# Reading a minibinder's interface with a PLAT domain-containing protein

The starting design is an 82-residue minibinder that lays a strand alongside a strand of its target, a PLAT domain-containing protein. All structures and binding effects here are computed, and none has been measured.

Target sequence: MGLIYKNQSSLTLKVLTYTELSGADTCILKYRKPDGTEDRFPLTIEDELEGILRYNVQNGDLDESGWWSFWANITFIDGRTSAGDPERVFINEEGEK

Starting design: NEESEEEIAERVRRIRERYRRRKAAHQRIIEEAENAGSSSIVLVLPIGPGLDAENVEEMLRHPENYSPEELRALDESMGPVQ

Predicted structure:
Amino acid sequence: MGLIYKNQSSLTLKVLTYTELSGADTCILKYRKPDGTEDRFPLTIEDELEGILRYNVQNGDLDESGWWSFWANITFIDGRTSAGDPERVFINEEGEK
Amino acid sequence: NEESEEEIAERVRRIRERYRRRKAAHQRIIEEAENAGSSSIVLVLPIGPGLDAENVEEMLRHPENYSPEELRALDESMGPVQ
């Protein structure tokens, strides 16, 4: 996995869910920042059959360095919701390795 | 025994095919992010009951060690059936 930097905005996050997304209605990338703040990014389906989603990072999205937690949350048309376990991702300060 | 060897083999073949296709697609995305000079980062975030790649490959290598119920659960963990 490549390095992710604070305030980076020329970045696409590709999310591999290992789950077919047929009938998906709402796809969300939930997160918890190092300071404990929780929020979400909207996900767009890139490959429905293979369960691939994406989000193009916007200015101000990755506004803290440190350990973030990310997890996917998919709501299907029939109202079912599937969510995954959080995965820790380290976001670096600019100029750090 | 409610399932024949032939029925079990067919179930395993279908699961194996689905798993291989998905793994290849995911590997292509990972390689594109690493090699193409694109600003892409891949996050592996399974949903539902978690998949453990070691466990999946063991089940597909030695299906005789697992019940039909366990193999059905594996299939369901990959998402809704078409």

Binder residues 39 to 45 form backbone hydrogen bonds with target Thr12, Lys14 and Leu16. In the loop after the strand, binder Leu45 and Ile47 rest on largely hydrophobic surface, while the first helix brings arginines to target Glu20 and Glu50. Each mutant is built on and compared with the current lead, initially this design. Changes always refer to binder residues.

## The strand and the first helix

Q: What does Ser40→Val + Leu51→Met do?

A: It gives a predicted gain and becomes the current lead. On the strand, Ser40 only grazes the target, whereas Val40 leans against target Lys14. In the loop, Met51 reaches target Tyr18, where leucine had no stable contact. Either added nonpolar contact could be responsible.

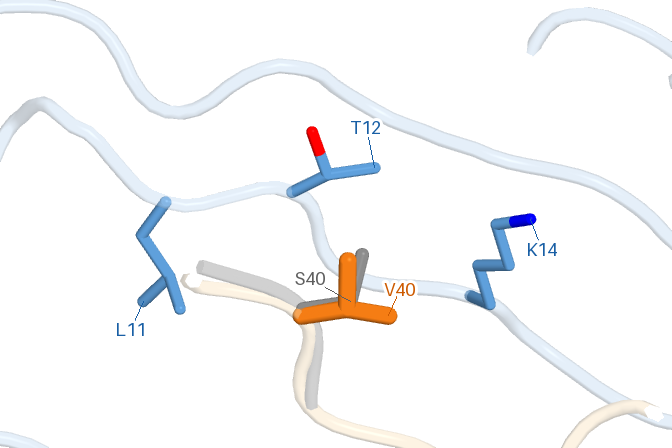
Ser40→Val near target Leu11, Thr12 and Lys14, with the old side chain gray, the new one orange and target residues blue. The close-ups each come from a single predicted structure, whose polar contacts are dashed; the text goes by what most predictions agree on, which may be fewer bonds.

Q: How does Arg21→Glu + Pro80→Ala fare?

A: It ranks lower. Helical Arg21 forms a salt bridge with target Glu50, and glutamate replaces that attraction with a like charge that hardly makes contact. Near the binder's tail, Ala80 also gives up proline's contact with target Glu20.

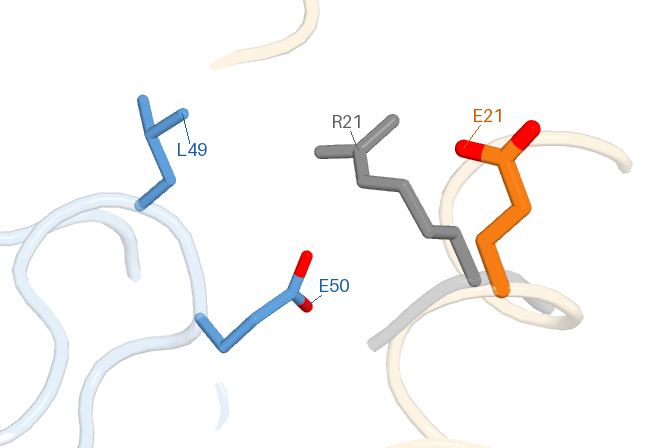
Arg21→Glu beside target Leu49 and Glu50.

Q: What follows from Ile41→Gly + Met78→His?

A: A predicted loss. Gly41 keeps the strand's hydrogen bonds but has no side chain to nestle among target Met1, Gly2, Ile4, Leu11 and Leu13, which probably costs hydrophobic burial. In the third helix, His78 trades a backbone bond with target Glu20 for a bond to the backbone of target Tyr18.

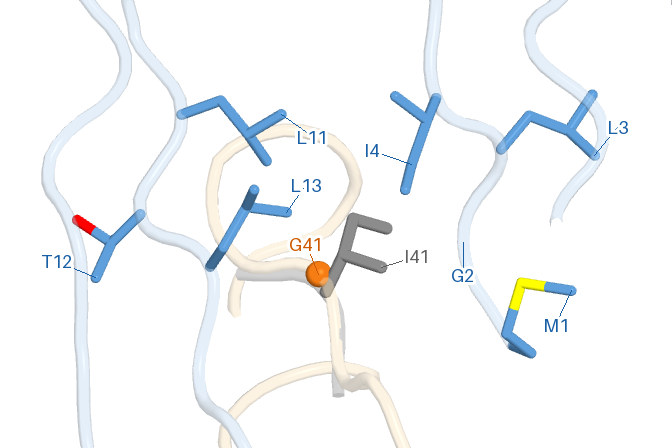
Ile41→Gly among target Met1, Ile4, Leu11 and Leu13.

Q: And Tyr19→Met + Arg22→His, in the first helix?

A: The calculation disfavors it. Met19 loses tyrosine's contact with target Tyr18. His22 hydrogen-bonds to target Glu50 but lacks arginine's salt bridge and its bonds to the backbone of target Tyr18 and Leu49, perhaps because it is shorter and mostly uncharged.

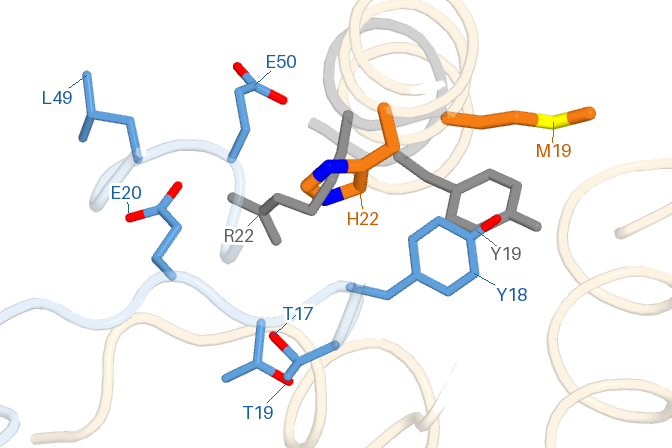
Tyr19→Met + Arg22→His near target Tyr18, Leu49 and Glu50.

## The loop after the strand

Q: What happens with Glu34→Met + Leu45→Arg?

A: There is a large predicted loss. Leu45 sits against target Val15, Phe70, Trp71 and Glu87. Arg45 leaves this site and loses the backbone bond to target Leu16, plausibly because a charge is costly to bury. Helical Met34 gains a contact with target Met1, without rescuing the pair.

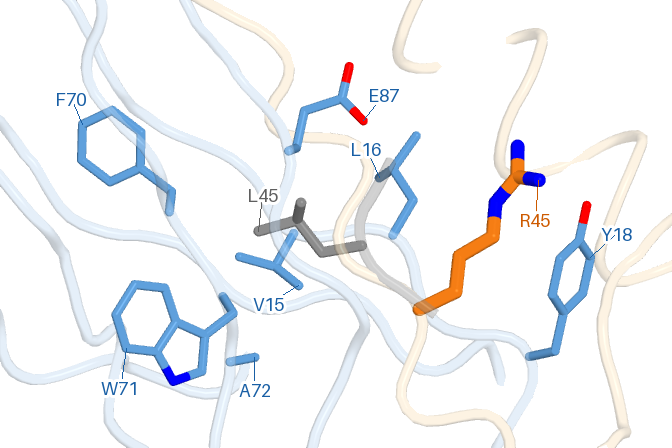
Leu45→Arg near target Val15, Leu16, Phe70 and Trp71.

Q: Where does Ser39→Asp + Leu45→Phe rank?

A: Below the current lead. Just before the strand, Asp39 retains the backbone bond to target Thr12. Phe45 stays against target Phe70 and Trp71 but exchanges Val15 for Ala72 and Pro86, while binder Ile47 loses target Ala72. The ring may crowd its neighbor.

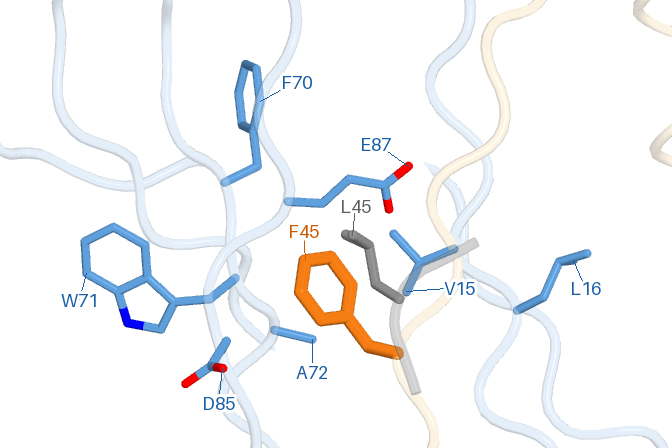
Leu45→Phe near target Val15, Phe70, Trp71 and Ala72.

Q: What about Ala25→Tyr + Leu45→Ile?

A: It is predicted to be very damaging. Ile45 keeps most of leucine's partners, and helical Tyr25 adds a hydrogen bond to target Asp47. However, binder Arg21 loses its salt bridge with target Glu50, which binder Arg18 takes up. Tyrosine's bulk or isoleucine's branching may be at fault, but the contacts do not explain so large a drop.

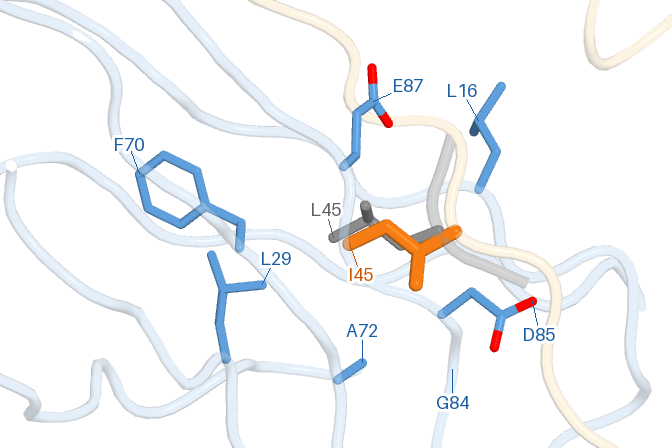
Leu45→Ile near target Leu29, Phe70, Ala72 and Gly84.

## The helix face and the loops

Q: How does Arg18→Lys + Arg21→Glu compare?

A: It ranks far lower. Previously, Arg18 only brushed target Glu20, while Arg21 paired with target Glu50. Charge repulsion at position 21 is a plausible contributor, but the mutant's placement is too uncertain for its contacts to be read.

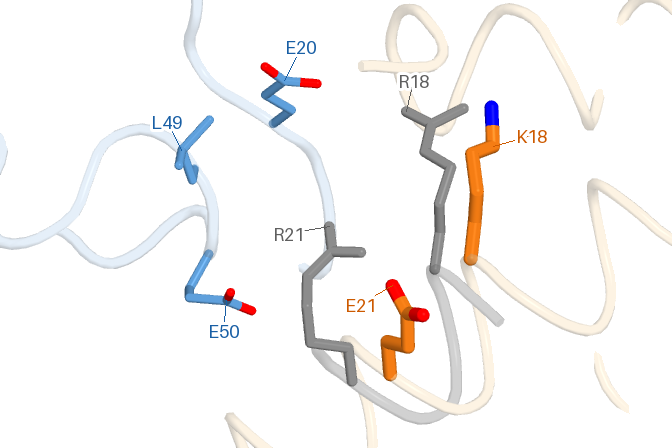
Arg18→Lys + Arg21→Glu near target Glu20, Leu49 and Glu50.

Q: What is the effect of Arg21→His + Glu34→Met?

A: It brings a predicted loss. His21 scarcely reaches target Glu50, and the salt bridge disappears. Position 34 has no lasting contact before or after, so the missing arginine is the likelier cause.

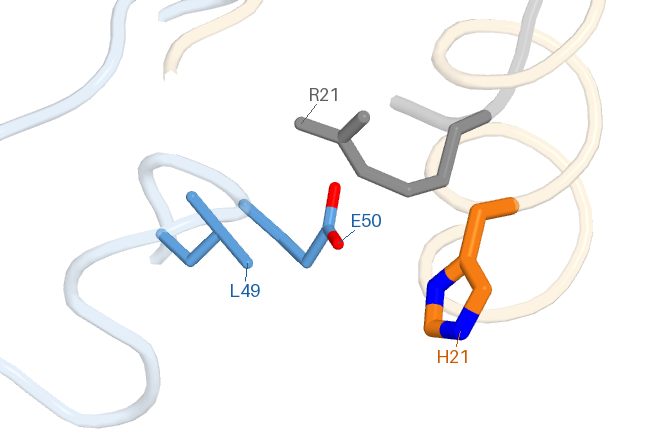
Arg21→His beside target Leu49 and Glu50.

Q: What comes of Leu45→Trp + Pro80→His?

A: This pair is disfavored by the calculation. Trp45 abandons leucine's site and the backbone bond to target Leu16, suggesting that it is too bulky to fit. His80 only skims target Glu20, against which proline rested.

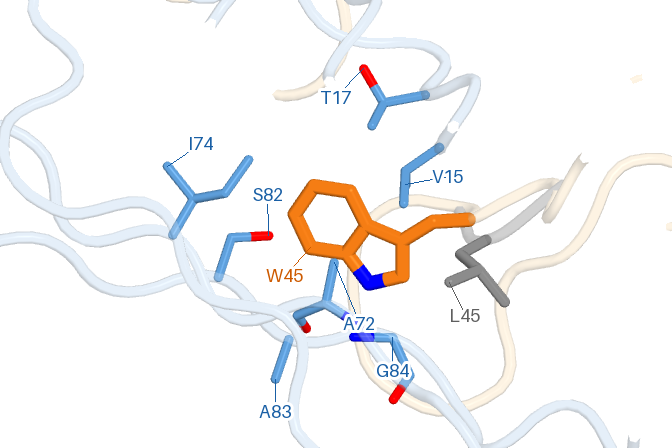
Leu45→Trp near target Val15, Ala83 and Gly84.

Q: And Ile29→Leu + Ser39→Gly?

A: It is predicted to be tolerated, ranking about level, and is not carried forward. Helical Leu29 keeps target Ile52 but loses target Leu16. Gly39 preserves the bond to target Thr12, which needs only backbone atoms.

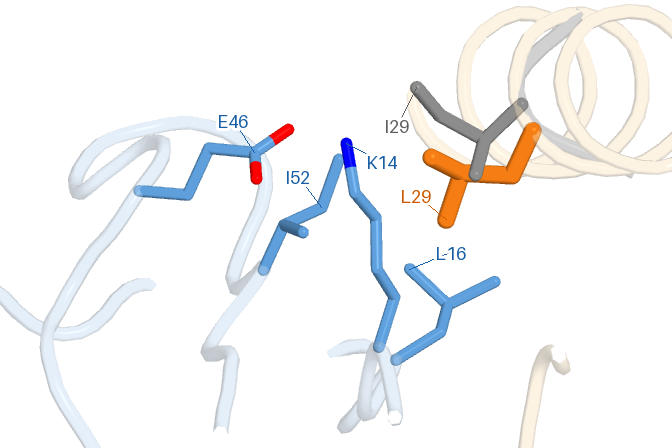
Ile29→Leu near target Leu16 and Ile52.

## The strand and its flanking loops

Q: How does Ser39→Asn + Leu43→Arg do?

A: It is predicted to be advantageous and becomes the current lead. Asn39 still bonds to target Thr12. Arg43 preserves the strand pairing with target Lys14 and Leu16, and its side chain touches target Val89 where leucine touched Met1. No salt bridge appears for Arg43, and the contacts leave the gain largely unexplained.

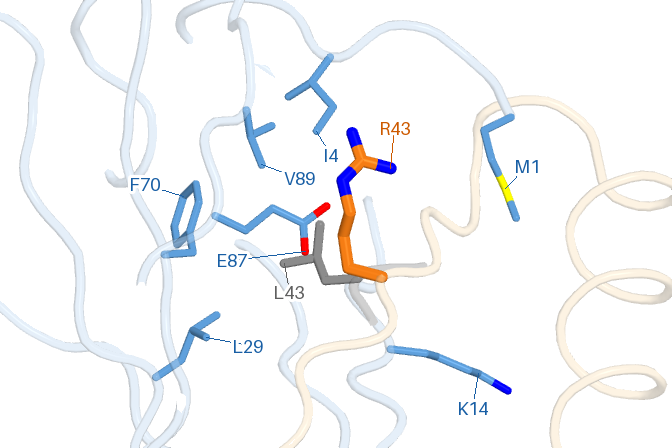
Leu43→Arg near target Met1, Lys14, Glu87 and Val89.

Q: What does Leu45→Phe + Ala53→Asp produce?

A: A large predicted loss. Phe45 adds target Leu29 and Phe70 to its partners, and Asp53, in the second helix, hydrogen-bonds to target Tyr18. Yet binder Pro46 loses target Tyr18, and binder Ile47 loses target Thr19. The new contacts may come at the expense of the loop's fit.

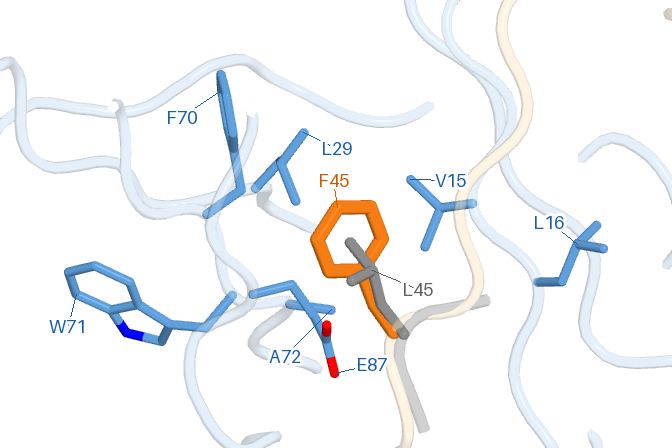
Leu45→Phe near target Val15, Leu29 and Phe70.

Q: Where does Pro46→Arg + Gln82→His land?

A: It ranks much lower. Pro46 lies against target Tyr18, but arginine makes only glancing contact, and neighboring Ile47 loses target Thr19 and Ile74. Proline's rigidity may hold this loop in shape. Terminal His82 gains a hydrogen bond to target Glu20, without saving the mutant.

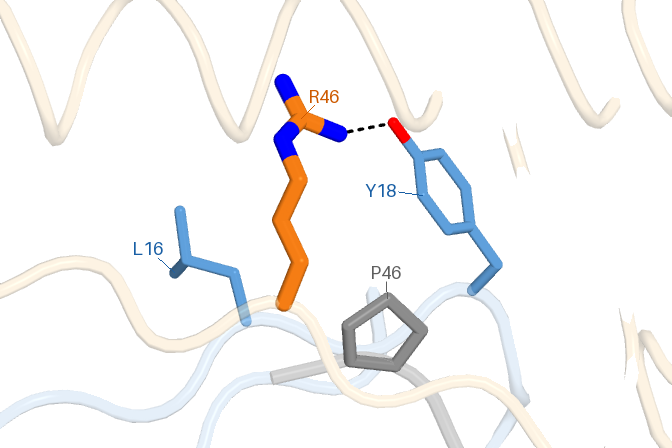
Pro46→Arg near target Leu16 and Tyr18.

Q: What happens with Asn39→Gly + Val42→Ala?

A: The calculation favors it, making it the current lead. Gly39 maintains the bond to target Thr12, while Ala42 largely gives up valine's contacts with target Met1 and Leu16. Smaller residues might let the strand settle more comfortably, though no new contact accounts for the gain.

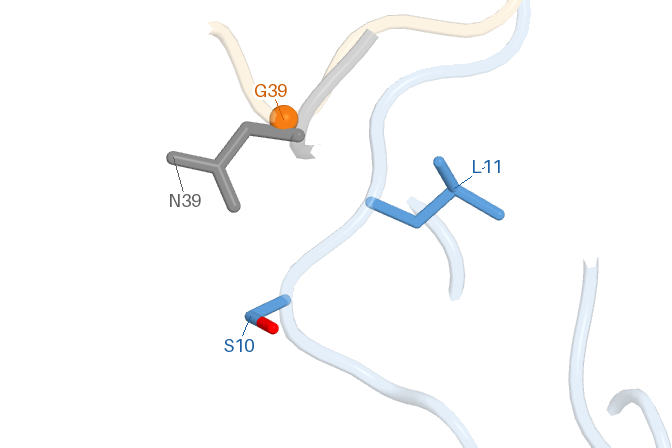
Asn39→Gly near target Ser10 and Leu11.

Q: How does Tyr19→Glu + Ala42→Phe fare?

A: It is predicted to be severely damaging. Glu19 still touches target Tyr18, and Phe42 gains contact with target Leu16, but the binder shifts position and its Arg22 loses a salt bridge with target Glu20. The ring may be too large, or the added charge may suit this acidic region poorly.

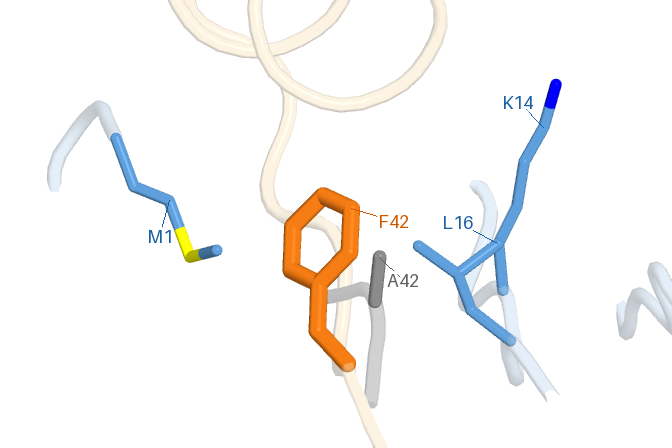
Ala42→Phe near target Met1, Lys14 and Leu16, with the old binder laid onto the new pose.

Q: What about Arg43→Leu + Val81→Ile?

A: The predicted effect is about neutral, so the current lead stays. Leu43 keeps the strand pairing and adds target Leu13 and Val15, while Ile81 in the tail reaches target Thr19 and Phe76. Extra hydrophobic contact brings no net gain here, and arginine appears dispensable at position 43.

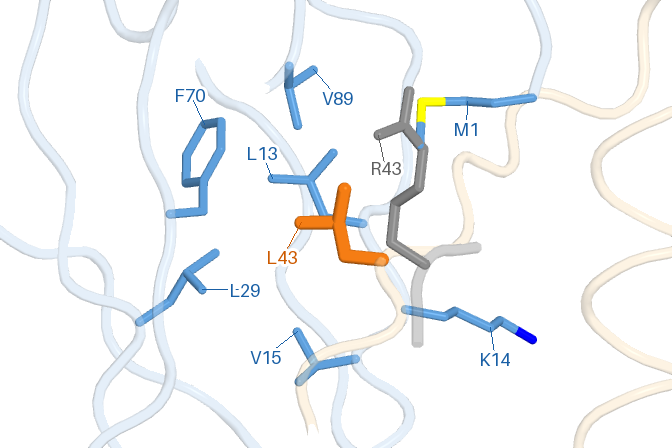
Arg43→Leu near target Leu13, Lys14 and Val15.

Q: What follows from Arg21→Pro + Val40→Leu?

A: The mutant ranks lower. Leu40 keeps target Lys14 and adds target Thr12, but Pro21 forfeits the salt bridge with target Glu50. Proline can also distort a helix, although the lost charge pairing is what all the replacements of Arg21 share.

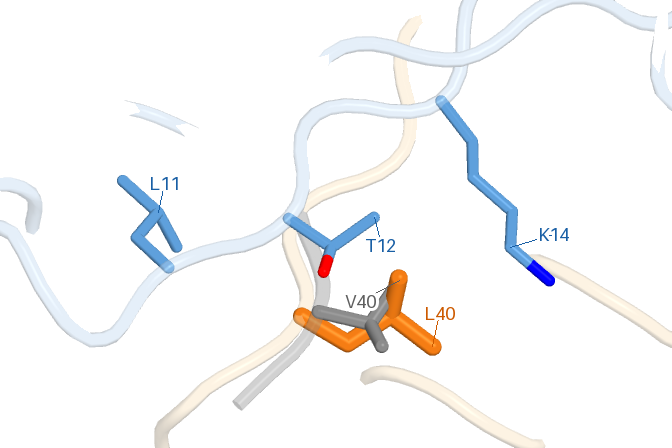
Val40→Leu beside target Leu11, Thr12 and Lys14.

Q: And Leu45→Glu + Ala53→Gln?

A: This gives a large predicted loss, with the binder shifting on the target. Gln53 retains alanine's contact with target Tyr18. Glu45 leaves target Val15 and Glu87 and loses the backbone bond to target Leu16, as might be expected for an acid at a largely nonpolar site bordered by another acid.

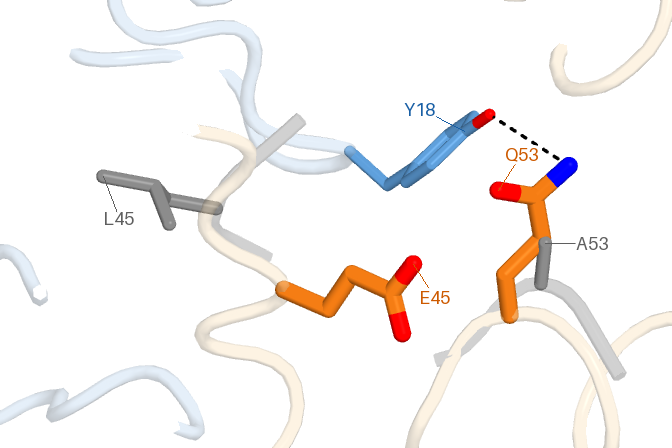
Leu45→Glu + Ala53→Gln with target Tyr18, the old binder laid onto the new pose.

## What this target wants

The best design carries Ser39→Gly + Ser40→Val + Val42→Ala + Leu43→Arg + Leu51→Met. It ranks far above the start, and its interface is predicted with confidence.

Final design: NEESEEEIAERVRRIRERYRRRKAAHQRIIEEAENAGSGVIARVLPIGPGMDAENVEEMLRHPENYSPEELRALDESMGPVQ

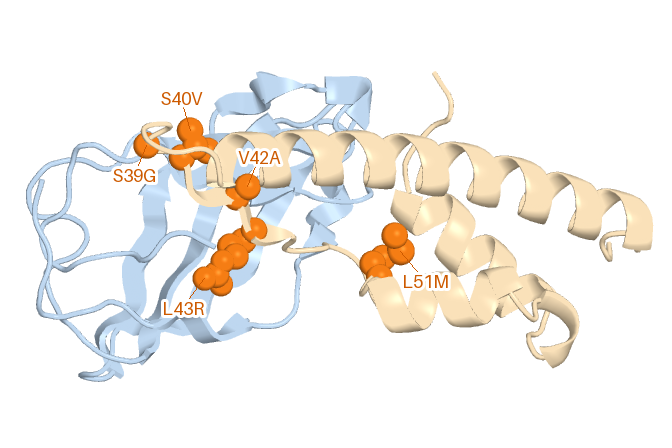
The final complex, with the target pale blue, the binder pale orange and side chains that differ from the start as orange spheres.

Because changes came in pairs, single-position preferences are inferences. The predictions favor a strand paired with target Thr12, Lys14 and Leu16, with hydrophobic Ile41 as an anchor and valine at 40. Small residues suit 39 and 42, while 43 accepts arginine or leucine.

In the following loop, they favor Leu45, Pro46 and Ile47. Every mutant replacing Leu45 ranks lower, whether the substitute is charged, aromatic or isoleucine. Around target Tyr18, the favored design places Tyr19, Met51 and Ala53. Along the first helix, Arg21 and Arg22 supply long, positive side chains for target Glu50 and Glu20.

The predictions argue against removing those charges, stripping the side chain from 41, or adding bulky rings at 25, 42 or 45, even when the replacement makes new contacts of its own.